Side-chain replacements in a nanobody against an IS110-like transposase domain

The target is a bacterial protein containing an IS110-like transposase N-terminal domain, and the sequence used may be just one domain of it.

Target sequence: MTTRQRSTSSSTDPPVRREVVLGVDTHGEVHVAAVVSLLGKVLGTESFPATAVGYRRLLVWARKLGTVRRAGVEGTGTFGGGLSRYLLAQQIQVFEVNRPL

The binder is a 124-residue nanobody (VHH), with starting sequence: QVQLVESGGGLVQTGDSLRLSCAASGRTSVIFRMGWFRQAPGKERELVAAIGRGGSYIYYADFAKGRFTISRDNAKNMLYLRMSSLKPEDTAVYYCAARGFGSITGDVSSVDYWGQGTQVTVSS

The two are predicted to dock like this:
């Protein structure tokens, strides 16, 4: 039996999207991104150029898989600096990824 | 699911060099970082070296600096540890280890995948 929300309030209420965490392994030319569920399941991985256009494409891609509130970025002060600044401007909380393992 | 298989261990003499290999298979796209641990009898497992997916992040434990070199070949899904100037205290089981993107939350990092280990014995 499928229950729809159209009868409980406004039929225009958006569906609740699952929250996900964005993880990014940074490199000088290419960033490898993963979208991870709150339970730790990798929902997808994709590579993007380390450019302003690449950052935008990365976030658009990630948002197709869920609501992005937090991102773990490697090298926020080095290779990941541009991406980190972009994500912060999009009001996404950015964490430095723990080293070494 | 990721599988890690080490090879290249054996019996060598003090001063020798040895290269360990680790083959990764399965869903290798989820691997964020790889490394080597070792465990001598009666001791805790300790980190030897780690390397990021892009190869620019590299870590060595103090005992490994200047003697060991970690590298990886992403096209072949291989991780390597070249050990030189080996000493009897390097005798241990060496484990290939990997951390996946699934544990990338800002919490304490942990190893998600372990190999079975390869024995290295360095005689006097």
């Amino acid at each position: 039996m499928t229950t729809r929300q159209r009868s409980t309030s406004s039929s225009t209420d958006p569906p609740v999207r699952r929250e996900v965490v964005l993880g990014v392994d940074t490199h000088g030319e290419v960033h490898v991104a993963a979208v991870v569920s709150l339970l730790g399941k990798v929902l997808g991985t994709e590579s993007f150029p380390a450019t302003a256009v690449g950052y935008r494409r990365l976030l658009v891609w990630a948002r197709k898989l869920g609501t992005v509130r937090r991102a773990g970025v490697e090298g926020t002060g080095t290779f990941g600096g541009g991406l980190s600044r972009y994500l912060l401007a999009q009001q996404i909380q950015v964490f430095e990824v723990n080293r070494p393992l | 699911q990721v599988q890690l298989v080490e090879s290249g261990g054996g019996l060598v003499q003090t001063g020798d060099s040895l290269r360990l290999s680790c083959a990764a298979s399965g869903r290798t796209s989820v691997i964020f970082r790889m490394g080597w641990f070792r465990q001598a009898p009666g001791k805790e497992r300790e980190l030897v070296a780690a390397i990021g997916r892009g190869g620019s992040y590299i870590y060595y434990a103090d005992f490994a600096k200047g003697r060991f070199t970690i590298s990886r070949d992403n096209a072949k899904n291989m991780l390597y540890l070249r050990m030189s100037s080996l000493k009897p205290e390097d005798t241990a089981v060496y484990y290939c280890a990997a951390r996946g993107f699934g544990s990338i939350t800002g919490d304490v990092s942990s190893v998600d995948y372990w190999g079975q280990g390869t024995q290295v014995t360095v005689s006097s």

The site combines target strand residues, including G23, D25, T26, V32 and A34, with loop residues such as H27, V42, E74, F79 and the stretch from V97 to L101. Numbering is sequential along each chain and follows no antibody scheme. All structures and binding outcomes here come from computation, and none is measured. Each mutant is built on the best design so far and compared with it.

The first mutant is R33S, in CDR1. The binder's R33 forms a salt bridge with target E74 and lies against target L101. The model output is severely impaired binding, with no dependable placement of the nanobody. Serine is short and neutral, so the likely cause is the loss of both the charge and the reach of arginine. The starting design is retained.

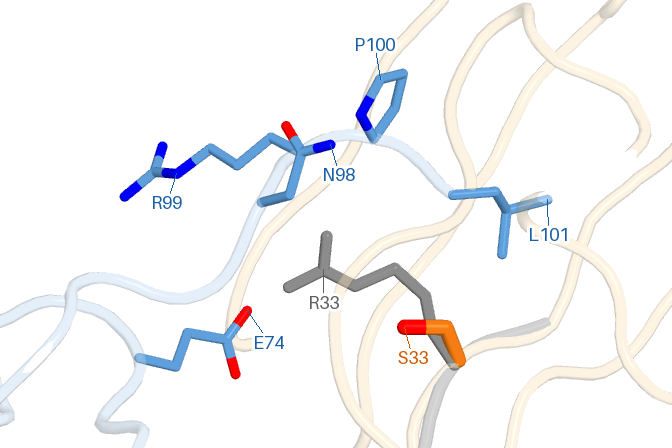
R33S overlaid on the earlier pose near target E74 and N98 to L101, with the old side chain gray, the new one orange and target residues blue. Each close-up shows one of several predicted models, with close polar atoms joined by dashes; only those that persist from model to model count as bonds in the text.

V108H replaces a CDR3 valine that has no consistent contact with the target. It is predicted to make little difference to binding. The histidine only grazes target R99. Elsewhere, binder R27 gains a hydrogen bond to the backbone of target V42 and binder Y57 meets target E74, while binder F101 and I104 lose contact with target D25 and G23, respectively. These shifts may offset one another, and the replacement is not kept.

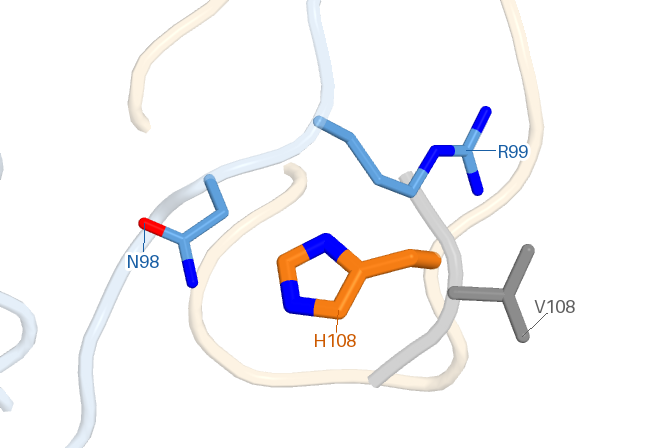
V108H beside target N98 and R99.

F32D+R33Y+S109D alters two CDR1 residues and one in CDR3. Binder F32 rests on target D25, E74 and V97, R33 pairs with target E74, and S109 hydrogen-bonds to the backbone of target L101. For this mutant, predicted binding is far lower, and the complex is too uncertain to assign contacts. Adding an aspartate beside two target acids while removing a positive charge is plausibly unfavorable, although the three effects cannot be separated.

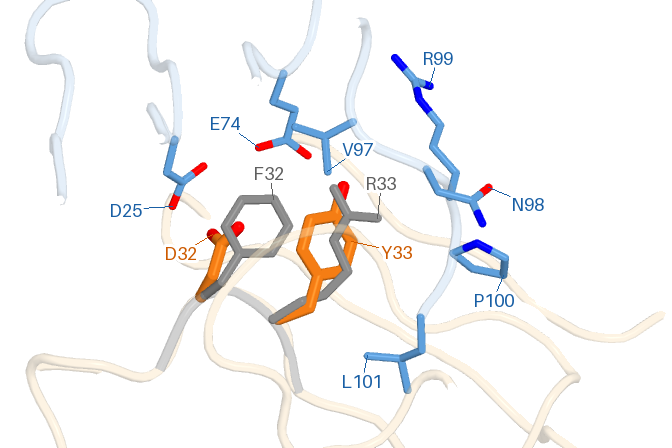
F32D and R33Y overlaid on the earlier pose, with target D25, E74 and V97 to L101.

R33M+F101Y+G102S changes the binder's partner for target E74 together with two CDR3 residues. Binder F101 covers target G23, D25, V32 and A34, and G102 skims target V36, G40 and V42. Binding drops sharply in the model, which finds no reliable arrangement. Methionine keeps much of arginine's length but lacks its charge, which may be enough to explain the loss. The two added hydroxyl groups could also fit poorly on this largely nonpolar surface.

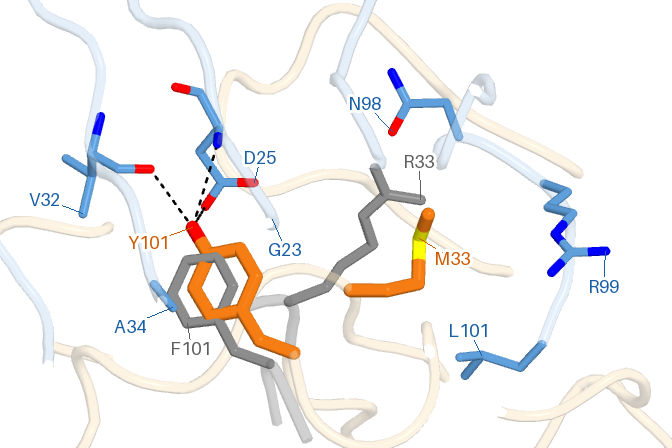
F101Y and R33M with target G23, D25, V32, A34, N98, R99 and L101.

R33K+G54L+S109N touches all three CDRs. In the parent, R33 bridges to target E74, G54 makes a backbone hydrogen bond to target H27, and S109 bonds to the backbone of target L101. If these replacements were made, binding would be expected to improve, and the mutant becomes the best design so far.

Binder K33 now hydrogen-bonds to the backbone of target R99 in place of the salt bridge, and N109 only brushes target L101. Binder L54 makes a backbone hydrogen bond to target D25 and nestles against target D25, T26, H27, V30, H31 and V32. Binder R27 also gains a bond to the backbone of target V42 and Y57 reaches target E74, while F101 leaves target D25. Leucine filling a surface that glycine cannot cover is an attractive explanation, but no replacement is tested alone.

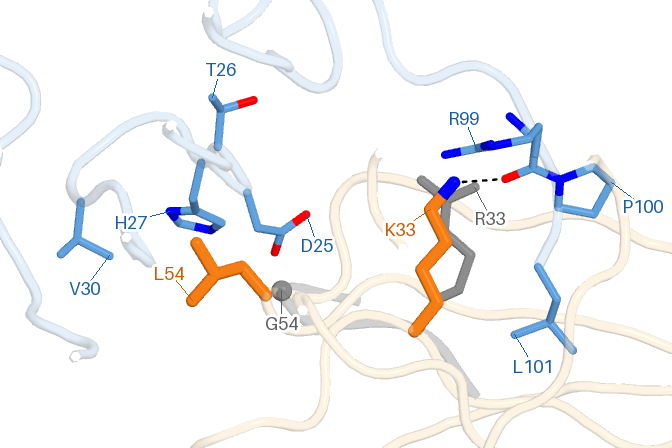
R33K and G54L with target D25 to H27, V30 and R99 to L101.

S29L+K33L+Y57R is made on this new parent. Binder S29 in CDR1 lightly touches target T45, K33 bonds to the backbone of target R99, and Y57 in CDR2 lies against target E74 and P100. The variant is predicted to lose much of its affinity, and its position on the target is uncertain. Leucine cannot donate lysine's hydrogen bond, and arginine gives up a ring suited to proline, so several causes are possible.

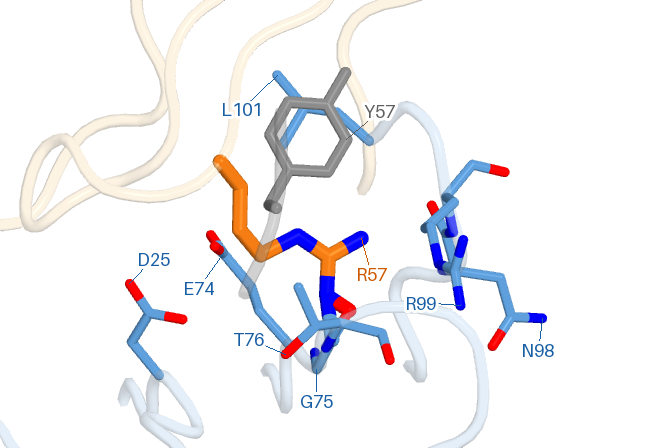
Y57R with target D25, E74 to T76, N98, R99 and L101.

S29I changes only the serine that grazes target T45. The model output is greatly impaired binding, without a trustworthy complex. So slight a contact does not explain the result. A bulky, branched side chain may disturb the shape of CDR1, which would also fit the preceding mutant with leucine here.

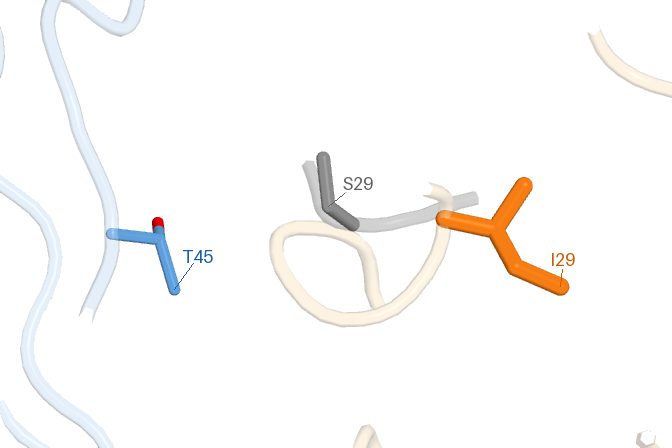
S29I beside target T45.

A50W+G102N+N109I enlarges binder A50, a CDR2 residue against target P100 and L101. It also replaces G102, which skims target V36, G40 and V42, and N109, which skims target L101. The combination is predicted to impair binding severely. Binder I109 spreads over target N98 to L101, N102 stays peripheral, and Y57 gains a hydrogen bond to target T26 and contact with target G75. However, binder W50 keeps only target P100, F37 loses target L101, Y57 loses target P100, and K33 loses its backbone bond. The larger side chains may displace the target's P100 and L101 from their seat, at a cost the new contacts do not repay.

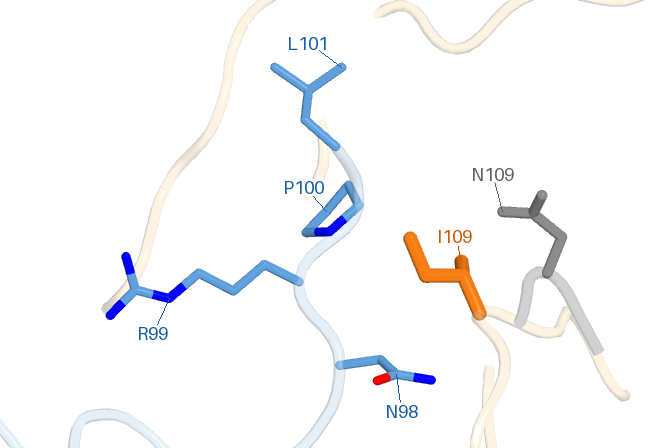
N109I with target N98 to L101.

L54G+S56G+N109S restores two starting residues and trims a CDR2 serine. Binder L54 covers the target patch around D25 and V32, S56 bonds to the backbone of target T26 and touches target F79, and N109 brushes target L101. For this mutant, computed binding is lower. Binder G54 makes backbone hydrogen bonds to target D25 and H27 but offers no side-chain packing. Binder G56 and S109 make only faint contacts, and V108 loses its contact with target R99. The result fits a useful role for the CDR2 side chains, without isolating either one.

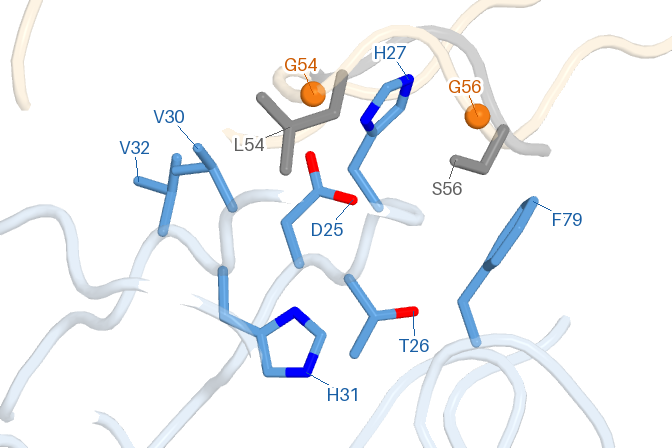
L54G and S56G with target D25 to H27, V30 to V32 and F79.

R99H replaces a CDR3 arginine that lies against target L101 and close to the like charge of the target's own R99. Modelled binding drops steeply, and no convincing pose emerges. Any relief of repulsion appears to be outweighed, perhaps because the shorter histidine cannot cover target L101 or support CDR3 in the same way.

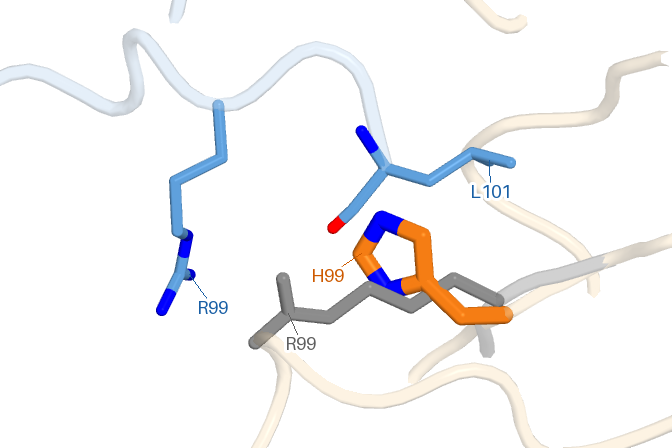
Binder R99H overlaid on the earlier pose, with target R99 and L101.

V111I adds one methylene group to a CDR3 valine that contacts target L101. If it were made, binding would be expected to suffer badly, as the model no longer places the nanobody reliably. Both residues are hydrophobic and branched, so the result suggests little spare room around target L101, although no clash is demonstrated.

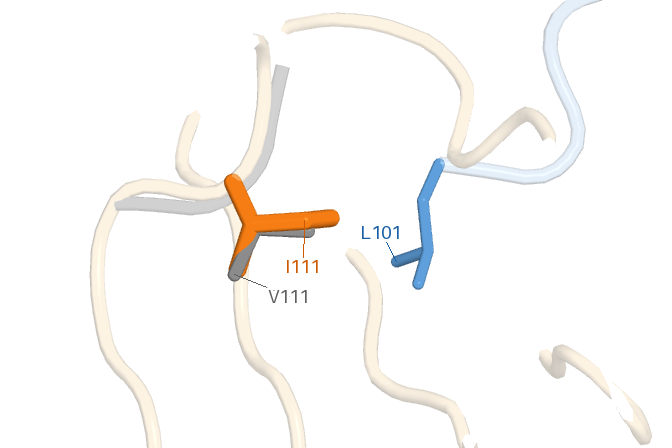
V111I overlaid on the earlier pose beside target L101.

F32M+L54V+V111W exchanges three hydrophobic binder residues. In the parent, F32 rests on target D25 and V97, L54 covers the patch from target D25 to H27 and V30 to V32, and V111 meets target L101. The variant is expected to lose a great deal of affinity, and its contacts cannot be trusted. Tryptophan may crowd a position that already responds poorly to isoleucine. The lost ring at 32 and shorter reach at 54 could also contribute.

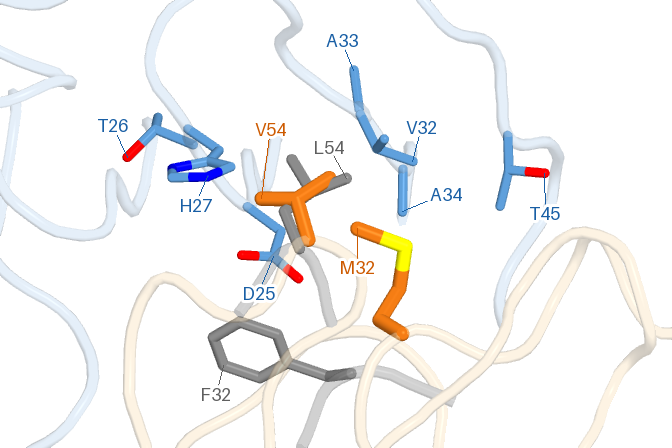
L54V and F32M with target D25 to H27, V32 to A34 and T45.

G102W puts the largest side chain on the CDR3 glycine that skims target V36, G40 and V42. The model output is strongly impaired binding, with no settled pose. The loop may need glycine's small size or backbone freedom next to binder F101. The mutants carrying serine or asparagine here agree with this reading, though both include other replacements.

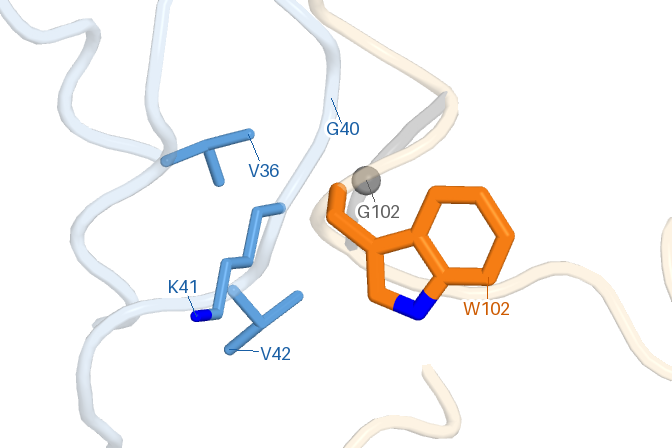
G102W overlaid on the earlier pose, with target V36 and G40 to V42.

V108H is next tested in the R33K+G54L+S109N background, where the valine lies against target R99. It is predicted to improve binding, and it is carried forward into the best design so far. The histidine touches target R99 only lightly, so the contacts do not account for the gain. Because the same replacement is about neutral in the starting design, its value appears to depend on the rest of the binder.

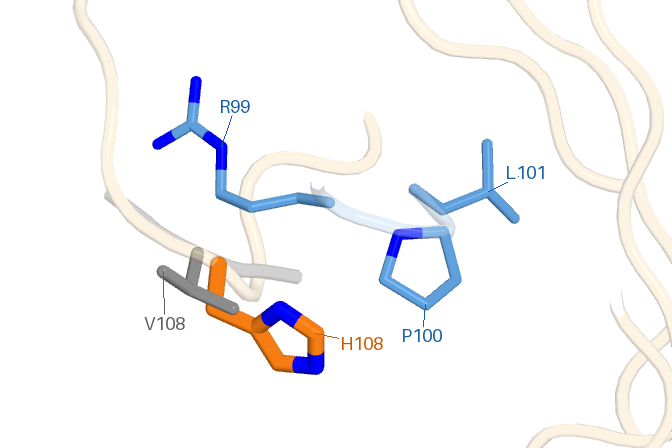
V108H with target R99 to L101.

F32I+G35V+L54E replaces binder F32, which rests on target D25, E74 and V97, along with G35, a CDR1 residue just touching target L101, and L54, which covers target D25 and its neighbors. For this mutant, predicted binding is much lower, and the complex is poorly defined. Glutamate could be repelled by target D25, valine could crowd target L101, and isoleucine lacks phenylalanine's flat face. Their shares of the loss are unknown.

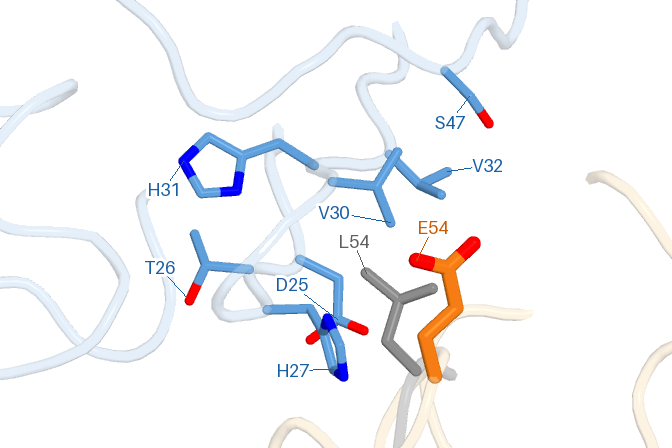
L54E overlaid on the earlier pose, with target D25 to H27, V30 to V32 and S47.

T105W enlarges a CDR3 threonine that makes marginal contact with target V21, R70 and F95. Binding drops in the model, and the replacement is not kept. The tryptophan nevertheless lies against target V21, L22, G72 and F95, and binder K33 gains a salt bridge with target E74, while binder F32 loses contact with that glutamate. Accommodating the ring may shift the interface unfavorably, but the contacts give no clear explanation.

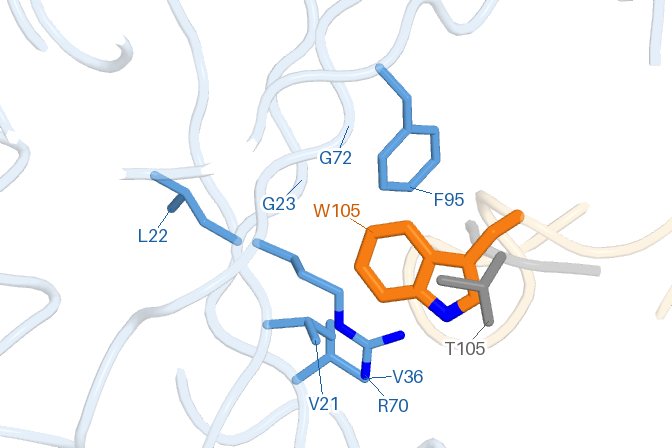
T105W with target V21 to G23, V36, R70, G72 and F95.

The best design overall is R33K+G54L+V108H+S109N. It is predicted to bind far better than the starting nanobody, and its interface is modelled with confidence.

Final sequence: QVQLVESGGGLVQTGDSLRLSCAASGRTSVIFKMGWFRQAPGKERELVAAIGRLGSYIYYADFAKGRFTISRDNAKNMLYLRMSSLKPEDTAVYYCAARGFGSITGDHNSVDYWGQGTQVTVSS

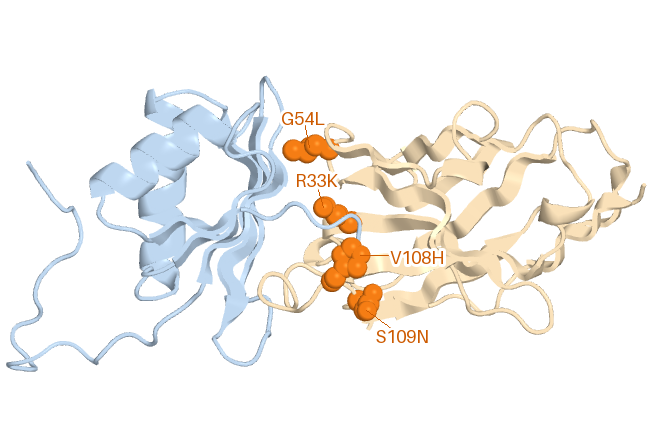
The whole final complex, with the target pale blue, the binder pale orange and side chains that differ from the start as orange spheres.

For this target, the predictions favor a close-fitting cradle around target P100 and L101, formed by binder F37, L47, A50, Y57, Y59, R99 and V111. They favor a long, positively charged side chain at binder position 33, able to reach target E74 or the backbone of target R99. Nonpolar side chains cover the target strands, with binder F32 over D25 and V97, L54 over the patch around T26 and V32, F101 over G23, V32 and A34, and I104 over G23, G72 and V97. Hydrogen bonds from binder R27, R53, L54, S56 and G106 complete the interface, and histidine at 108 is favored only alongside the other retained replacements.

The predictions disfavor removing the charge at binder position 33, replacing binder R99 with histidine, and adding bulk at 29, 102, 105 or 111, even where the existing contact is slight. Acidic residues at 32 or 54 and tryptophan at 50 also look unfavorable, although that evidence comes only from combined replacements.